# A minibinder against 2-C-methyl-D-erythritol 4-phosphate cytidylyltransferase

The starting design was a helical, 92-residue minibinder against 2-C-methyl-D-erythritol 4-phosphate cytidylyltransferase from the Nitrospinae/Tectomicrobia group. All structures and binding effects here were computed, not measured, and may be mistaken.

Target sequence: MATESSPGPRREETLPPPSRVGAVVPAAGRGARLPGAVPKQFRPLGGLPLLWHPLYRLARSGAVGSIVLVLPPGSLGALGLPKDLGLSVQVTEGGARRQDSVERGLFALPPEVEWAVVHDGARPLLPPALVRACLEGALETGASLAALPVSDTVKRGGPGGFAEGTVPRDGLWLAQTPQVARRELLEKALRAARDEGREGTDEAALLEAIGVRVRLVPGDPMNLKVTRPEDLALAEAYLALSKEGGGA

Starting design: MSSMEQIEKMAEEGASAQEMADKANELAEKGELAYALYAMELMINKAFNEGEGFEEALRLIQEFYEKHKDKMNDGYKEWAESMIDNLEEELQ

In silico complex, binder last:
């Protein structure tokens, strides 16, 4: 039992216990509805299934007590799960959209979970410390996301494929995951989006639409989303350079 | 074409369970155990997607595992055993 030793702990200094924190890992890519589609989230990385990496990294964060992995329909039986995570992993089937998959994962979380950590299954190199930073960043307003400041000049494209202008990049960020929210807030955001027929590109967008302020937490370039063969090669290179990540 | 691209193309083109297992054995003989296991996983995924062929899939992964397990580290063994466990549960 970990308790604050200081009188009246401040919200930013106290993380919830792992039993109140659950991760939702959407990995139900679009290929699930097309005959013959290969579930590319099963590709090997560092000698193990790509999807095992974020599970290990979430477990190693010490901040998460349970995981719901959301897979394409029909893939549940094929995926092997690591047995040595030290926490429960539940598997459920995804929906038509990423948003639907997140909603299904959220509803599968144990009833005692108060905080949802949503993390893309295609981001295998999640630094465990980033999970804790996002959870801490979420304490004030109930929501946070990992993100990177934009470093390249941003152009607005126009008709015919010509640049119409340069967008000032100060204050612009590229969203990553984890995206962390109080469970009740994310449920509310998802419900509002469904009632309005609205789709959000990520959890933060859904929360913003209902007026929740979402804390930007500095992410990590290593925490890339693996969607193309080039991304997988880069992820392999990052693994080869990292000696402290502790494994797979 | 890389081993991964070859395996994925075979699966997308509807390669049989035996064809995928033959490819996996070829890769394992060349020391590419991770890609061999990936090929076996895609074979098994096809069986689950189609809802049939589970007994053949189980035989093939068990034969592969018995043939190559002495060259596997603990991670590879866990990966292979999880595939076997999933198929055994389906057939019960």
């Amino acid at each position: 039992m970990a308790t604050e030793s200081s009188p009246g702990p401040r919200r930013e200094e106290t993380l919830p216990p792992p039993s109140r924190v659950g991760a939702v890992v959407p990995a139900a890519g679009r290929g699930a509805r097309l005959p013959g589609a290969v579930p590319k989230q099963f590709r090997p990385l560092g000698g193990l299934p790509l999807l095992w990496h974020p599970l290990y990294r979430l477990a190693r964060s010490g901040a998460v007590g349970s995981i719901v992995l959301v897979l394409p329909p029909g893939s549940l039986g094929a995926l092997g799960l690591p047995k040595d995570l030290g926490l429960s992993v539940q598997v459920t089937e995804g929906g038509a959209r990423r948003q639907d998959s997140v909603e299904r994962g959220l509803f599968a979380l144990p009833p005692e979970v108060e905080w949802a950590v949503v993390h893309d299954g295609a981001r295998p190199l999640l630094p465990p410390a980033l999970v804790r930073a996002c959870l801490e960043g979420a304490l004030e307003t109930g929501a946070s996301l990992a993100a990177l400041p934009v470093s390249d000049t941003v152009k607005r494209g126009g008709p015919g494929g010509f640049a119409e202008g340069t967008v000032p990049r100060d204050g612009l960020w590229l969203a990553q995951t984890p995206q962390v929210a109080r469970r009740e807030l994310l449920e509310k955001a998802l419900r509002a989006a469904r009632d309005e027929g609205r789709e959000g590109t990520d959890e933060a967008a859904l929360l913003e639409a209902i007026g929740v302020r979402v804390r930007l937490v500095p992410g990590d370039p290593m925490n890339l989303k693996v969607t193309r063969p080039e991304d997988l090669a880069l992820a392999e290179a990052y693994l080869a350079l990292s000696k402290e990540g502790g494994g797979a | 074409m890389s081993s991964m691209e070859q395996i994925e193309k075979m699966a997308e083109e509807g390669a049989s369970a035996q064809e995928m297992a033959d490819k996996a054995n070829e890769l394992a003989e060349k020391g590419e155990l991770a890609y061999a296991l990936y090929a076996m996983e895609l074979m098994i995924n096809k069986a689950f997607n189609e809802g049939e062929g589970f007994e053949e899939a189980l035989r093939l992964i068990q034969e592969f595992y018995e043939k190559h397990k002495d060259k596997m580290n603990d991670g590879y063994k866990e990966w292979a055993e999880s595939m076997i466990d999933n198929l055994e549960e389906e057939l019960q």

The binder's helix 1 lay against target V38, R43 and L232. Helix 3 covered the target's P39, F42 and P44 and reached G77 and A78, while helix 5 ran from target G47 and W52 to K83. Substitutions always refer to the binder, and each variant was made from and compared with the parent sequence, the best design up to that point.

## Contacts with target R43 and the G77 loop

The first variant combined E8D, E41K and F48Y. Binder E8 had touched target V38 and formed a salt bridge with R43, E41 had rested on F42, and F48 on G77 and A78. Scored against the target, it showed a large loss in predicted affinity. No reliable pose emerged, and the responsible substitution could not be identified.

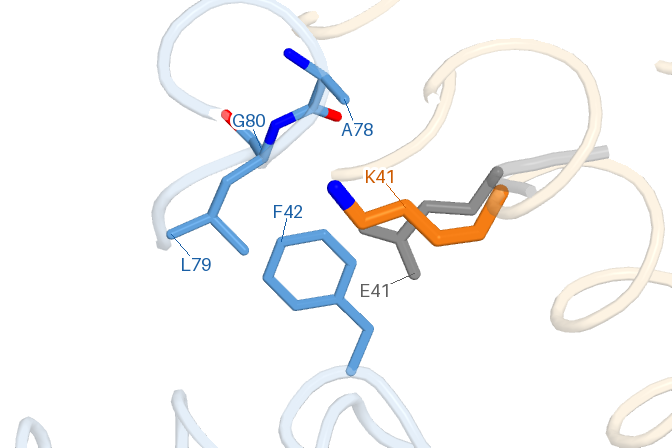
E41K overlaid on the parent pose near target F42 and A78, with the old side chain gray, the new one orange and target residues blue. Dashes in these pictures mark polar contacts in a single prediction; some don't hold up in repeat predictions, and the text doesn't count them.

E8D appeared again with F48M and N86Q. Besides the E8 and F48 contacts, this involved binder N86, which had hydrogen-bonded to the backbone of target G77 and L79. The sequence was predicted to bind far more loosely, with no dependable placement. Aspartate and glutamine keep the original chemistry but alter its reach, which may have mattered, as may losing the F48 ring.

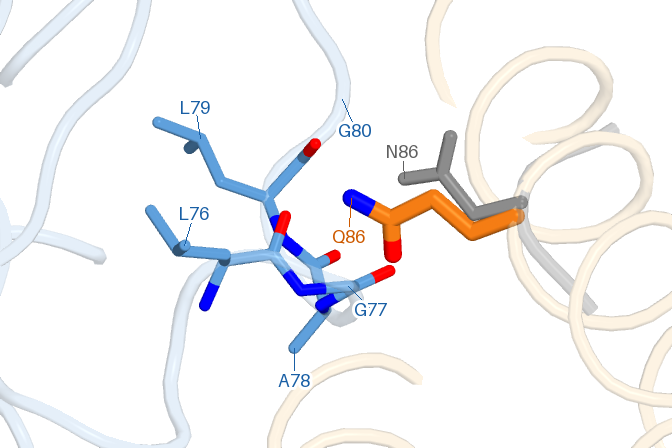
N86Q overlaid on the parent pose beside target G77 and L79.

I44V shortened a binder side chain that had packed against target A78. It was expected to lower affinity sharply, and the model could not place the binder with confidence. One small contact hardly explains so large an effect; the isoleucine may also have supported the binder's own fold.

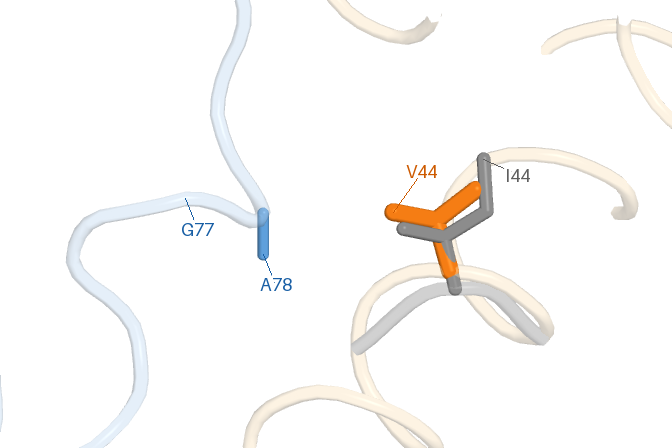
I44V beside target G77 and A78.

N86L replaced the amide that had bonded to the target backbone at G77 and L79. The computed result was a large loss in affinity, without a trustworthy pose. Leucine is similar in size, but its side chain cannot form hydrogen bonds, suggesting that this exposed backbone needed a polar partner.

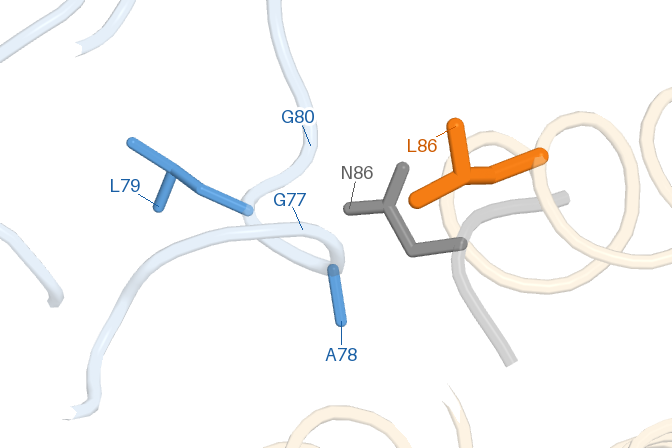
N86L beside target G77, A78 and L79.

## Around target V38 and P44

M4K, E8M and E12R changed helix 1 together. Binder M4 had packed on target R43 and L232, E8 had paired with R43, and both E8 and E12 had touched V38. The sequence was modelled as binding much more loosely, and its position was uncertain. Removing two acids and adding two bases near target K40 and R43 plausibly caused repulsion.

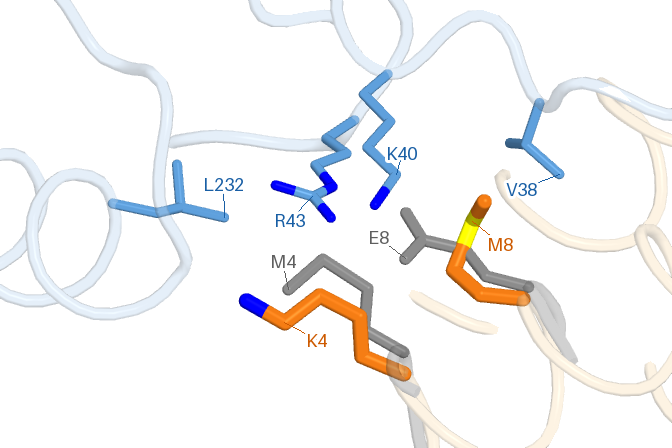
E8M and M4K overlaid on the parent pose near target V38, K40, R43 and L232.

E8V changed only the glutamate that had met target V38 and R43. It was expected to reduce affinity greatly, and no convincing complex formed. Valine cannot make the salt bridge. The earlier aspartate and methionine variants, although they carried other changes, also fit a need for both negative charge and reach.

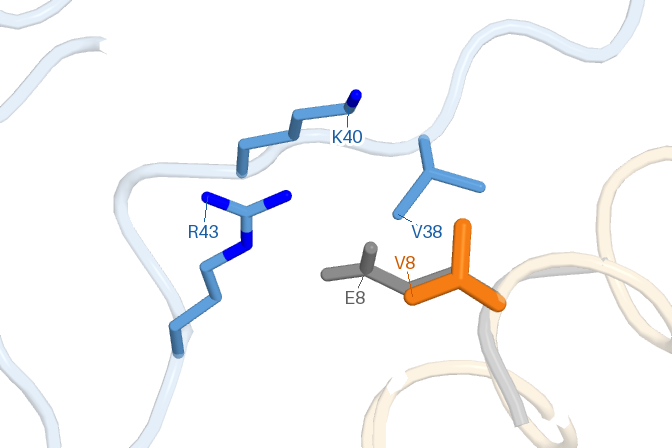
E8V overlaid on the parent pose near target V38, K40 and R43.

Y35H and L42Y altered binder residues that had rested on target P44 and V38, respectively. The variant showed a loss in predicted affinity. H35 only grazed P44, while Y42 still met V38. Elsewhere, binder A34 gained contact with P44, and N45 bonded to the target's A37 backbone. Poorer cover of the proline or extra bulk at position 42 may have outweighed these additions.

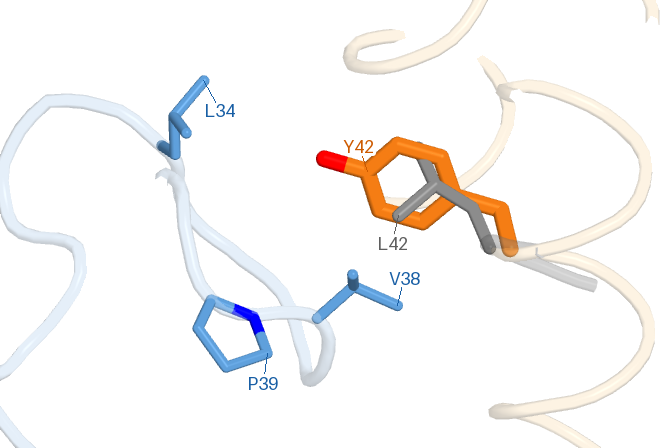
L42Y near target L34, V38 and P39.

## From target W52 and D84 back to F42

E78R reversed the charge of a binder residue that had packed on target W52 and P82, bonded to the K83 backbone, and sat close to the negative D84. This sequence was predicted to bind far more tightly and became the parent sequence. R78 kept the W52 contact, hydrogen-bonded to Y56 and formed a salt bridge with D84. Binder A34 and S82 gained contacts with target P44 and W52, respectively, while N86 lost its bond to L79. Turning repulsion into attraction was the likeliest explanation.

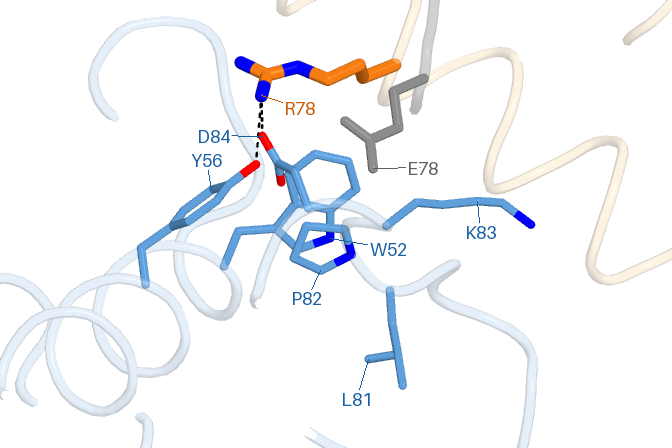
E78R among target W52, Y56, K83 and D84.

M4P, Y38I and L42F came next. Binder M4 had touched target R43 and L232, Y38 had spanned F42, R43 and P44, and L42 had met V38 and P39. The combination was expected to weaken binding severely and gave no reliable pose. Proline can disturb a helix, and isoleucine lacks tyrosine's broad face, but no effect was isolated.

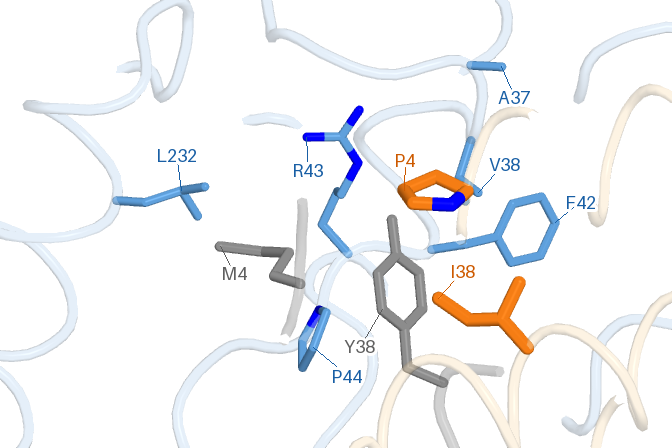
Y38I and M4P near target F42, R43, P44 and L232.

E12D and E41L replaced binder glutamates lying against target V38 and against F42 and L79, respectively. Predicted affinity fell. D12 scarcely reached V38, whereas L41 kept its contacts and added A78. Binder A34 lost target P44, and N45 lost P39. Extra hydrophobic packing at position 41 apparently did not offset the losses elsewhere.

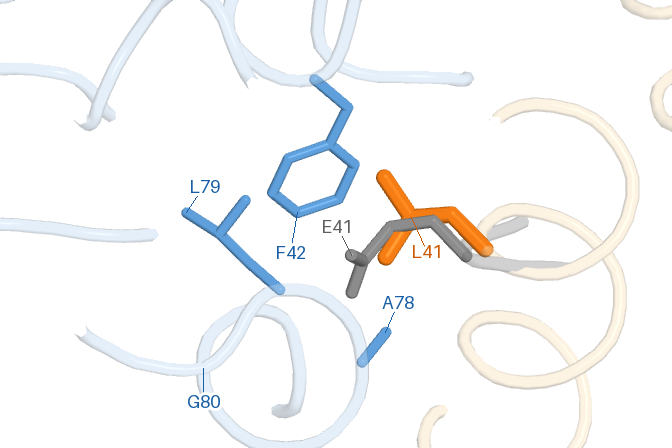
E41L near target F42, A78 and L79.

A34R and L42A changed the binder residues touching target P44 and the V38–P39 pair, respectively. The sequence was computed to bind far more loosely, with no settled placement. Arginine may have crowded the target loop, or alanine may have left a gap over V38.

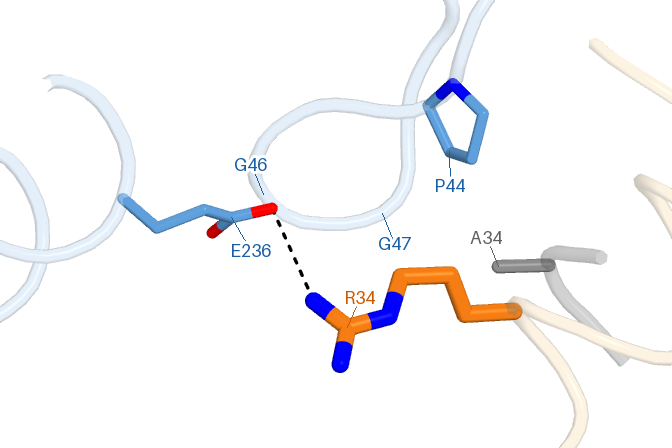
A34R near target P44, G46, G47 and E236.

E12R, R78N and D85E were combined. Binder E12 had touched target V38, R78 had engaged W52, Y56 and D84, and D85 had paired with K83. They were expected to lower affinity greatly. R12 merely brushed target P35, E85 kept the salt bridge, and binder W79 lost G47. N78 packed on W52, P82 and K83 and hydrogen-bonded to D84 and the K83 backbone. These neutral bonds probably could not replace the charge pair, although E12R may have contributed too.

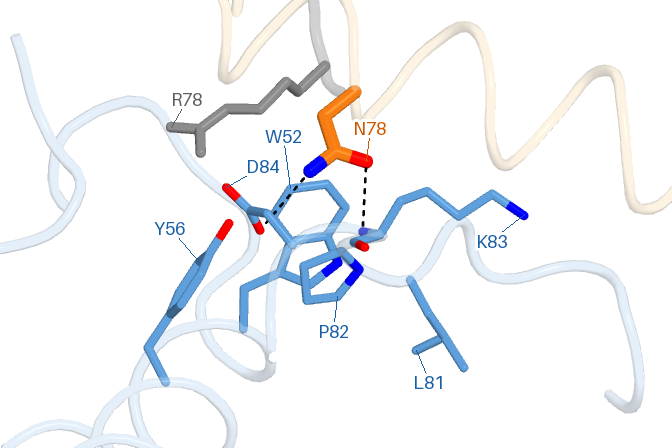
R78N among target W52, Y56, K83 and D84.

## Along the target's A78 and G47 loops

E41Q and Y76E altered binder residues that had packed on target F42 and L79 and on G47, respectively. The variant showed a gain in predicted affinity and became the parent sequence. Q41 stayed on F42 and hydrogen-bonded to the A78 backbone, E76 still touched G47, and binder N86 stopped packing on G77. Glutamine can donate a hydrogen bond, unlike charged glutamate or leucine, which may have helped, but Y76E could share the credit.

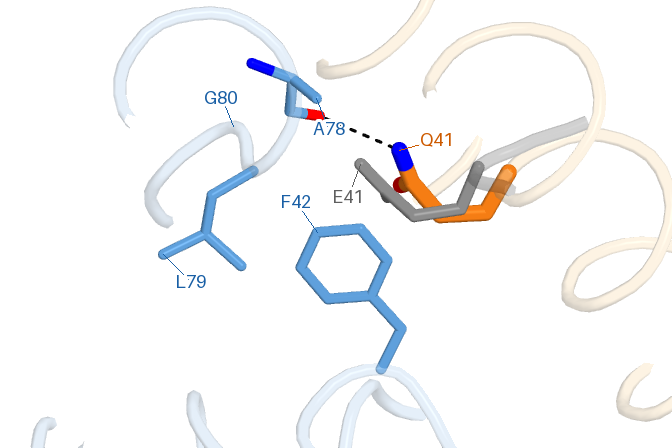
E41Q near target F42, A78 and L79.

Y38L and W79R removed two binder aromatics. Y38 had covered target F42, R43 and P44, and W79 had contacted P44, G47, L48, P49 and W52. The sequence was predicted to bind much more loosely. L38 touched only V38 and F42, while R79 met P49 and bonded to the F42 backbone. Binder M4 shifted from target L232 to V38, E12 lost V38, and L42 lost P39. The broad rings had probably covered this largely nonpolar surface better.

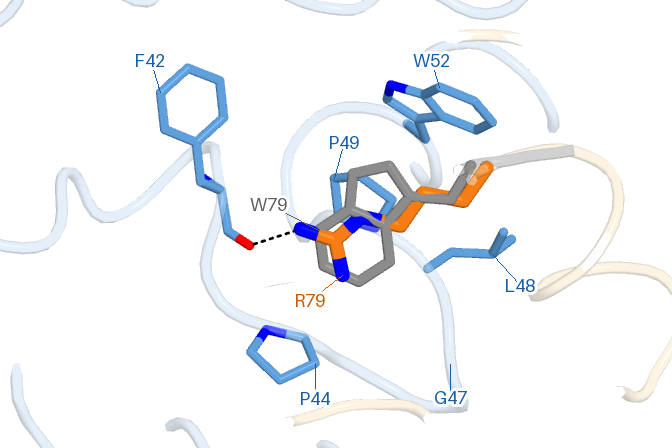
W79R near target F42, P44, P49 and W52.

A34Q, N45Y and D85E were introduced together. Binder A34 had touched target P44, N45 had packed on P39, F42 and A78, and D85 had by then only grazed K83. They were expected to raise affinity and were kept. Q34 stayed on P44 and hydrogen-bonded to E236 and the G46 and G47 backbone. Y45 retained the asparagine's partners, E85 packed on K83, and binder L42 lost P39. The glutamine's bonds were a plausible source of the gain, though no substitution was tested alone.

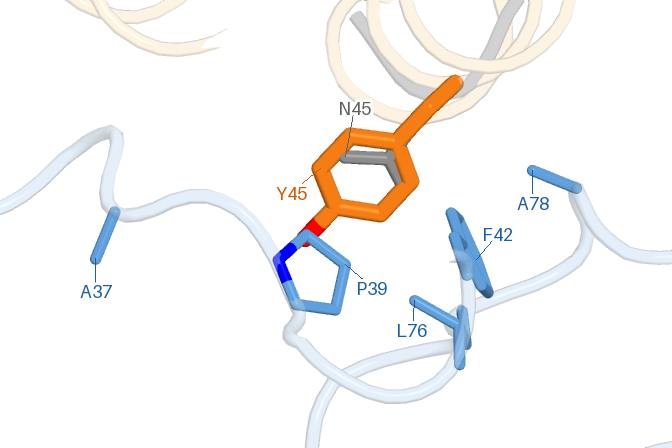
N45Y near target P39, F42 and A78.

## The whole interface

That last variant was the best overall, carrying A34Q, E41Q, N45Y, Y76E, E78R and D85E. It had a confidently modelled interface and was predicted to bind far more tightly than the starting design.

Final design: MSSMEQIEKMAEEGASAQEMADKANELAEKGELQYALYAMQLMIYKAFNEGEGFEEALRLIQEFYEKHKDKMNDGEKRWAESMIENLEEELQ

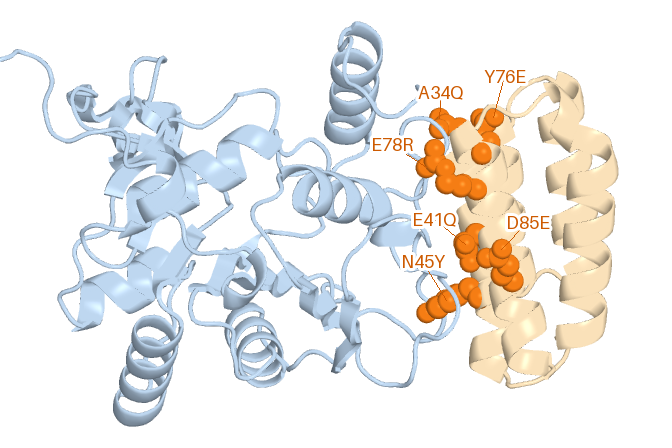
The final complex, with the target pale blue, the binder pale orange and side chains that differ from the start as orange spheres.

The predictions favored complementary charges on either side of a nonpolar center: binder E8 facing target R43, and R78 facing D84. The latter salt bridge persisted in the final model, although R78's contacts with W52 and Y56 did not. Between them, the models favored binder aromatics Y35, Y38 and W79 around target P44, with L42 against V38 and isoleucine retained at position 44.

Exposed target backbone appeared to suit amides: binder N86 by G77, Q41 by A78, and Q34 by G46 and G47. The evidence for both glutamines, as for Y45, E76 and E85, came only from combined substitutions. The predictions argued against an acid facing target D84, nonpolar residues at binder positions 8 or 86, and shortening I44. More tentatively, they disfavored adding positive charge to helix 1 or removing the central aromatic rings.